User: The target is a bacterial dienelactone hydrolase domain-containing protein: MPPGVTFHTSSTFDLRPFPRAELVYAGFSLGVLPAQKLAQARAGAQGARLFYSCVPVSEFGSAWPDGVPMQVHGMDADPIFAGEGDLDAARALVESTTTAELFLYPGDPHYFADSSLPSYDAAAAALLRHRTLAFLAIHPG

The starting antibody Fv, numbered sequentially along each chain, is: VH: EVQLQESGAELMKPGASVKISCKATGYTFTKGSIEWIKQRPGHSLEWIGEILPSSGKAYYNEKVKGKVTFTADASSNTAYMQLSSLTSEDSAVYYCARIWYRGGYWGQGTTLTVSS VL: DIELTQSPATLSVTPGDSVSLSCRASQSVGDILHWYQQKSHESPRLLIKYASILASGIPSRFSGSGSGTDFTLSINSVETEDFGVYFCQQRLQRPKTFGGGTKLDIK

Structure prediction before any mutation:
Amino acid sequence: MPPGVTFHTSSTFDLRPFPRAELVYAGFSLGVLPAQKLAQARAGAQGARLFYSCVPVSEFGSAWPDGVPMQVHGMDADPIFAGEGDLDAARALVESTTTAELFLYPGDPHYFADSSLPSYDAAAAALLRHRTLAFLAIHPG
Amino acid sequence: EVQLQESGAELMKPGASVKISCKATGYTFTKGSIEWIKQRPGHSLEWIGEILPSSGKAYYNEKVKGKVTFTADASSNTAYMQLSSLTSEDSAVYYCARIWYRGGYWGQGTTLTVSS
Amino acid sequence: DIELTQSPATLSVTPGDSVSLSCRASQSVGDILHWYQQKSHESPRLLIKYASILASGIPSRFSGSGSGTDFTLSINSVETEDFGVYFCQQRLQRPKTFGGGTKLDIK
């Protein structure tokens, strides 16, 4: 795990390991809630990376913080990302925030980058990994 | 304050068609799917499918392909499910639902009875 | 399709007892499993989302655990209002299938 990056999953809301610091916050599925909360509220946030989900900025404030880069990644037919409204929230975020990017992948698996699940899509996962490394090379924290 | 209001109970003859409505309030209707769920007496819940109102894109359980059609009208915040060629196997309570990170909200159910 | 098997089918208890209800998936669903309660003549009510997260307004005597294929809903000190049928649902892939339900009855 690279230093300066924190990870949040849908099954964990444990914030103990993440004191105030200049960090890139990562969230997976429902774990985007704590990742977005921290990125929007904590001073010195260096970026955010949201996987499979995104909630509206209004859940944690009035606007995404100026100059904080972020990316959202999800499948364009994912029953959660596309079906439950996360894609719409991601599009609204990108429309209002010049440092935000949305990457859509063709397909429907929710956890497409988790190799332990039958939803794993090796090609999409490889592209997601490549984009993650490129983001961290530009925004090292 | 999210509310889903379904149309009233229906008594239908075999071979007919019926259209059940689901009016949504308390959230932006076009922002996420409306799901449809069937429950026959003494049976479990059966996911029928869903529609994304913004695009009209629908996904159906293969078991009901050719039986049901979903539509949505954004101007009235209403989703519809049409069932065709009704048989006694279609007798059930039909729910619409909006399920996402905020919670799970269900209509009150529409009882459909198909009887000769 | 991902099949969900709930056990037991019926569970008879006295108010004050603690109980656990099982849901098993035919293949891994990660943590994308919700639990619902349905009382007689009512719509289902979301209890637990993502295997372990209590839905808003749900009493803390309800809890969920598990991931992958094996999931448990626990009720600590059952109250009379808790009797009804409990369903699990996976939402990882379409069709978003439900389990067969566990009926919680008064003894």

Model: All structures and outcomes here are computed predictions, unchecked by experiment.

User: Heavy Y101 packs against target L33, V55, P56 and E59, and hydrogen-bonds to E59. Light S52 grazes target S11, and light I53 grazes S10 and L30. Is predicted binding gained or reduced with heavy Y101T + light S52D + light I53F?

Model: Greatly reduced, with no reliable pose. Threonine may be too short to replace the ring, but the three mutations share the blame. The start remains the running best.

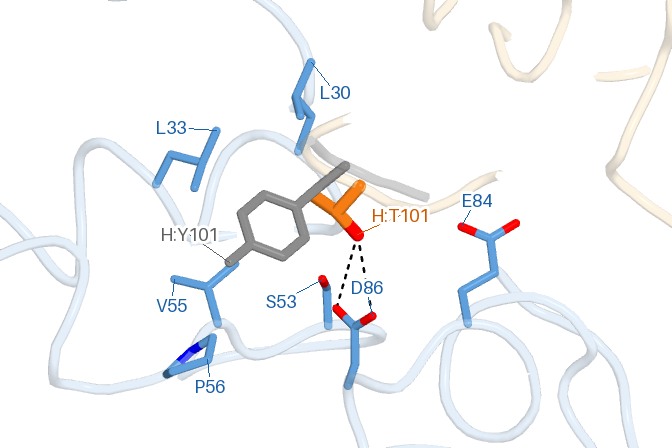
Heavy Y101T near target L33, V55 and P56, with the old side chain gray, the new one orange and the target blue. Only one of the repeated predictions is pictured each time, with dashes for its possible hydrogen bonds; only those that persist from model to model count as bonds in the text.

User: Light R94 hydrogen-bonds to target A77's backbone and rests on P79. After light R94W, is the binder predicted to attach better?

Model: No, less well. Tryptophan covers target A77, D78, P79 and G83 but loses the hydrogen bond, and heavy K31 leaves target D88. Extra packing apparently cannot replace arginine's polar anchor.

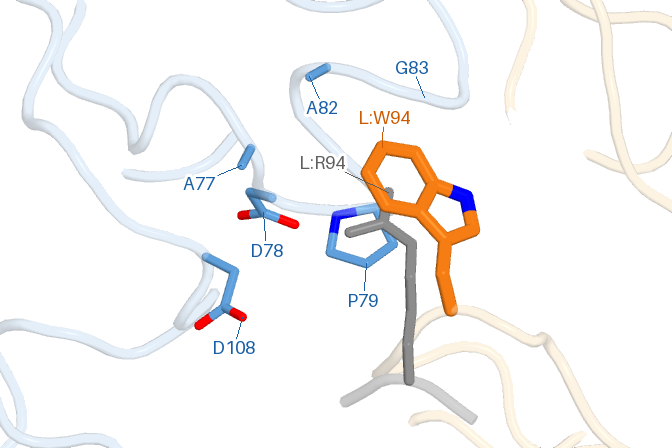
Light R94W near target A77, D78, P79 and G83.

User: Before I order heavy Y101L alone, replacing the ring against target L33, V55, P56 and E59, is it expected to hurt binding?

Model: Yes, predicted binding suffers. Leucine reaches only target L30 and L33, suggesting that a ring suits the V55 and P56 surface better.

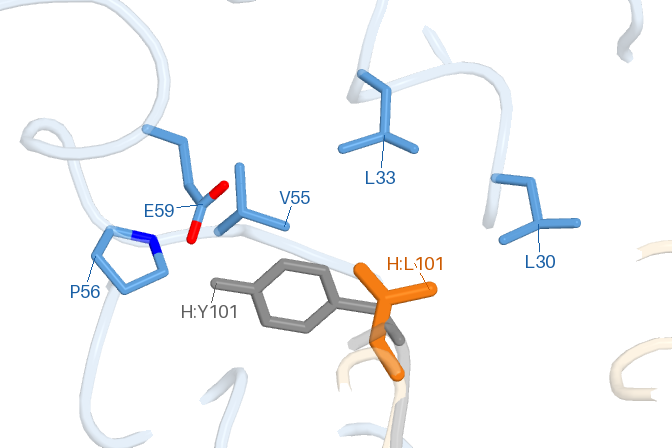
Heavy Y101L near target L30, L33, V55, P56 and E59.

User: Heavy K31 forms a salt bridge with target D88, heavy Y101 spans L33 to E59, and light R94 holds A77 and P79. Is predicted binding gained or reduced with heavy K31Y + heavy Y101R + light R94F?

Model: Sharply reduced. Heavy Y31 packs on target P56, D88 and A89, and heavy R101 pairs with E59, while light F94 keeps only P79. Losing the D88 salt bridge and the A77 bond may outweigh the gains, though no mutation is isolated.

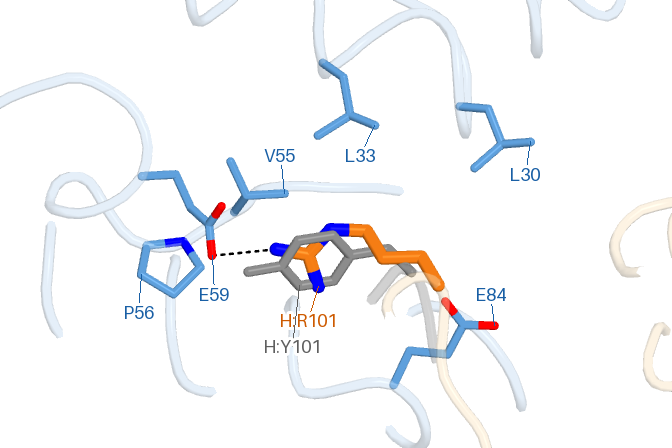
Heavy Y101R near target L33, V55, E59 and E84.

User: Heavy S33 hydrogen-bonds to target G83's backbone through both its own backbone and its side chain. Does the modelled binder attach better after heavy S33R?

Model: No, far less well, and no dependable pose emerges. Such a close backbone approach probably leaves no room for arginine.

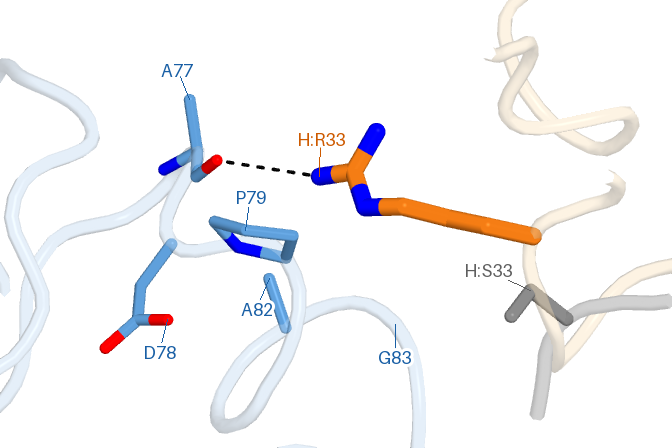
Heavy S33R near target P79, A82 and G83.

User: Heavy W100 lies against target E84. Would heavy W100Y hurt predicted binding?

Model: No, it helps, giving a new running best. Tyrosine packs on target E84 and G85 and hydrogen-bonds to D88, which its hydroxyl is well suited to do. Heavy G32 also bonds to D88, and heavy Y101 gains a backbone bond with E84. This network seems to outweigh the loss of heavy K31's salt bridge and heavy R98's bond to E84.

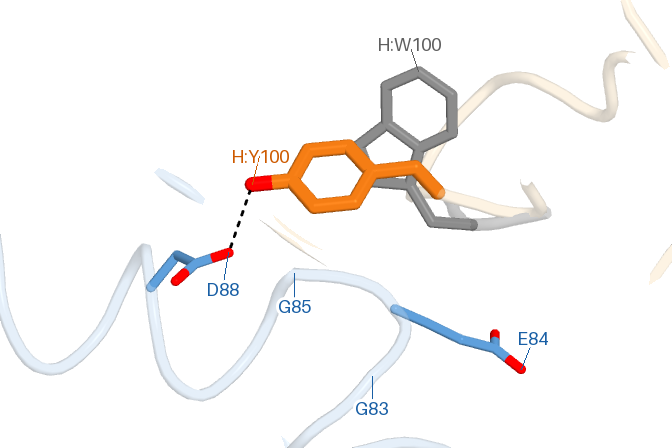
Heavy W100Y near target E84, G85 and D88, with the old binder laid onto the new pose.

User: Beside heavy Y100 and its bond to target D88, heavy Y101 now touches V55, P56 and G85 and bonds to the E84 and G85 backbone. Is predicted binding gained or reduced with heavy Y100F + heavy Y101L?

Model: Greatly reduced, with no trustworthy pose. Phenylalanine lacks the hydroxyl for D88, but Y101L was already unfavorable alone, so the hydroxyl's share is uncertain.

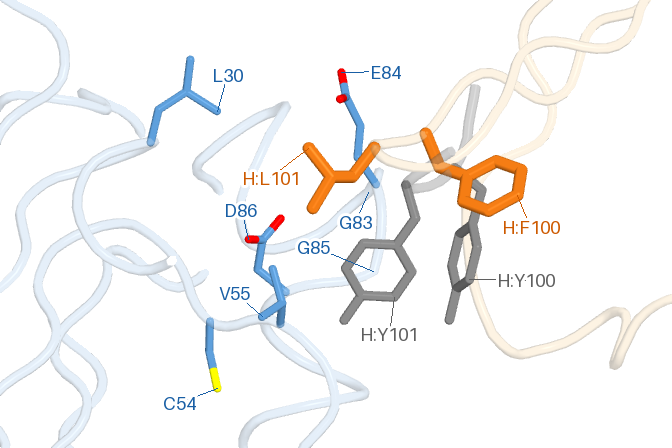
Heavy Y100F + heavy Y101L near target V55, E84 and G85, with the variant laid onto the earlier design's pose.

User: Light I32 packs on target I80 and Y111, and light R94 still holds A77 and P79. After light I32H + light R94M, is attachment predicted to improve?

Model: No, it is much weaker. Histidine trades that hydrophobic packing for hydrogen bonds to target S29 and Y111. Methionine keeps P79 but cannot bond to A77 as arginine does. Either loss could be responsible.

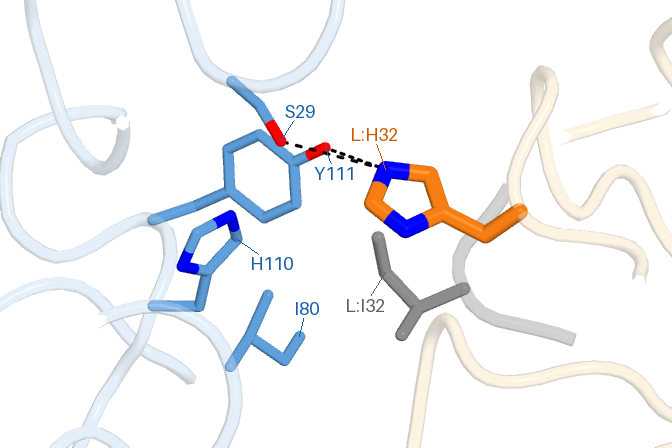
Light I32H near target S29, I80, H110 and Y111.

User: Heavy L52 skims target A82 and G83, light G30 skims Y111, and light L92 packs on H110 and Y111. Before I order heavy L52Y + light G30V + light L92I, is binding expected to suffer?

Model: No, predicted binding improves, and this becomes the running best. Heavy Y52 packs on target A82 and G83 and bonds to G83's backbone. Light V30 covers Y111 and L117, while light I92 keeps only Y111. Filling two loose spots plausibly helps, though the credit cannot be divided.

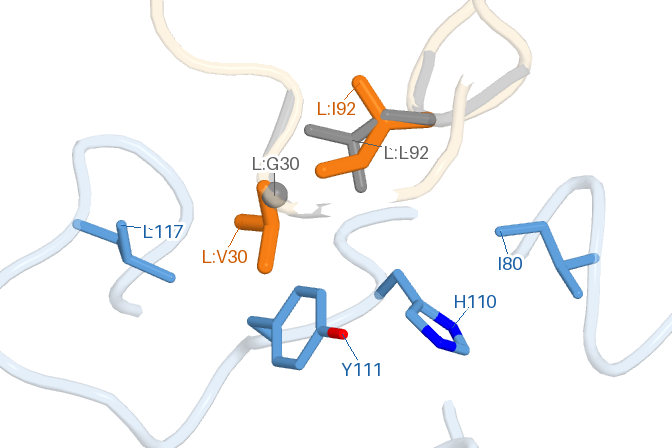
Light L92I + light G30V near target H110, Y111 and L117.

User: Heavy Y101 rests on target P56 and G85 and bonds to the E84 and G85 backbone, while light S28 brushes L117. Is predicted binding gained or reduced with heavy Y101H + light S28T?

Model: Neither; it is about unchanged, so the running best stays. Histidine keeps the packing and the E84 bond, losing the bond to G85, and threonine still only brushes L117. Another flat ring seems acceptable at heavy 101.

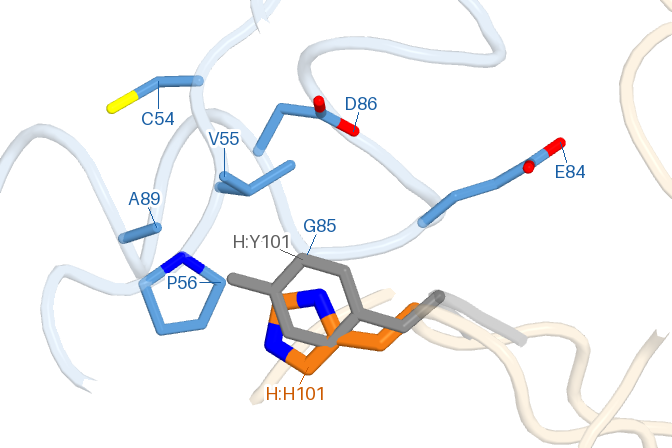
Heavy Y101H near target P56, E84 and G85.

User: Does the modelled binder attach better with light R94I alone, replacing the arginine on target A77 and P79?

Model: No, far less well, with no convincing pose. Isoleucine is short and nonpolar, which again points to a need for arginine's reach and hydrogen bonding.

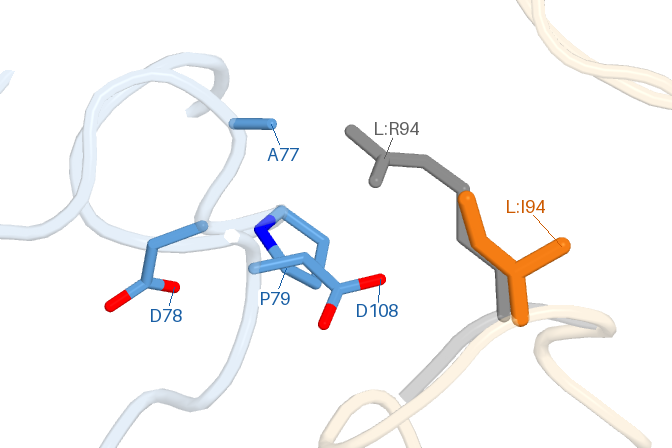
Light R94I near target A77, D78 and P79, with the variant laid onto the earlier design's pose.

User: Light D31 hydrogen-bonds to target Y111, light I92 packs on it, and heavy Y101 sits on P56 and G85. Would heavy Y101H + light D31H + light I92L hurt predicted binding?

Model: No, it is essentially neutral, and the running best stands. Light H31 keeps the Y111 bond and adds packing on target L30, light L92 still touches Y111, and heavy H101 behaves as before. Preserving the main contacts probably explains the tolerance.

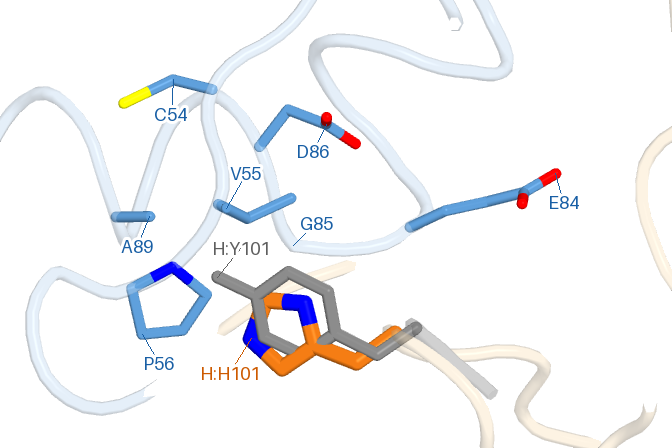
Heavy Y101H near target V55, P56, E84 and G85.

User: Heavy G104 has no steady target contact, and light S28 only brushes target L117. Is predicted binding gained or reduced with heavy G104H + light S28T?

Model: Gained, making this the running best. Light T28 packs on target P118 and heavy I99 meets E84, although light D31 and I32 lose their Y111 contacts. Heavy H104 makes no lasting contact, and S28T brought no gain alongside Y101H, so the contacts do not fully explain the result.

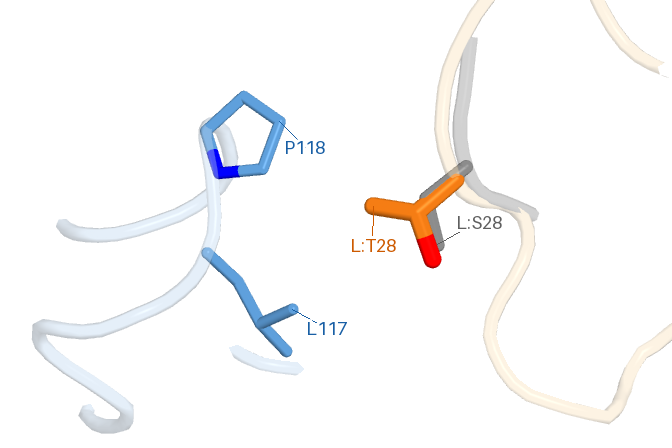
Light S28T near target L117 and P118.

User: Heavy E50 grazes target P79, and light Y50 packs on L30. After heavy E50I + light Y50L, is the binder predicted to attach better?

Model: No, much less well, and its pose is unresolved. Losing the ring against L30 may matter, or the glutamate may support neighboring binder loops; this design cannot separate the two.

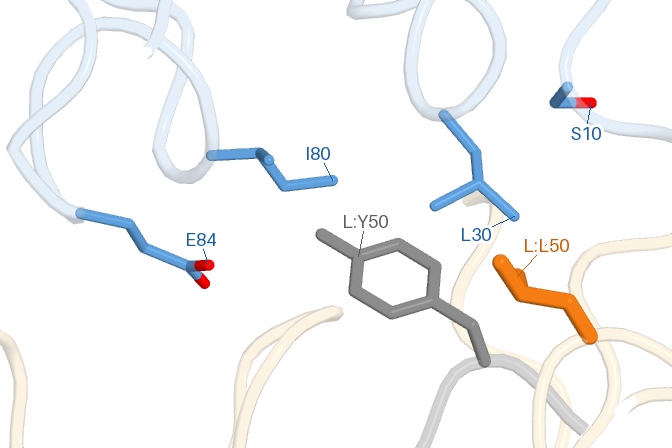
Light Y50L near target S10, L30, I80 and E84.

User: Which design is best overall?

Model: The one carrying heavy L52Y + W100Y + G104H and light S28T + G30V + L92I. It has a confidently modelled interface and is predicted to bind far better than the start: VH: EVQLQESGAELMKPGASVKISCKATGYTFTKGSIEWIKQRPGHSLEWIGEIYPSSGKAYYNEKVKGKVTFTADASSNTAYMQLSSLTSEDSAVYYCARIYYRGHYWGQGTTLTVSS VL: DIELTQSPATLSVTPGDSVSLSCRASQTVVDILHWYQQKSHESPRLLIKYASILASGIPSRFSGSGSGTDFTLSINSVETEDFGVYFCQQRIQRPKTFGGGTKLDIK

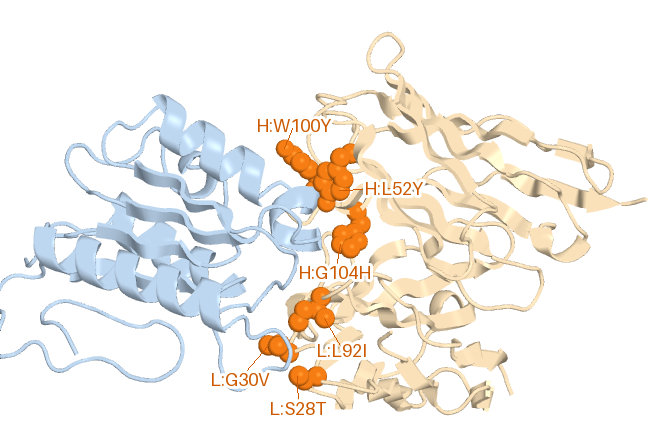
The final complex, with the target pale blue, the binder pale orange and side chains changed from the start as orange spheres.

User: What does this target want from a binder?

Model: The predictions favor a close fit along target A77 to A89. That means a small serine at heavy 33 against G83, tyrosine at heavy 100 bonding to D88, and a ring, tyrosine or histidine, at heavy 101 over P56 and G85. Light R94 anchors the A77 backbone, while light R91, never varied, pairs with E84.

With less certainty, because these positions changed only in combinations, they favor tyrosine at heavy 52 against A82 and G83, and nonpolar packing from light V30 on Y111 and L117, light I32 on I80, and light Y50 on L30.

They disfavor arginine's bulk at heavy 33, leucine at heavy 101, and every hydrophobic replacement tried at light 94, even one that touches more of the target.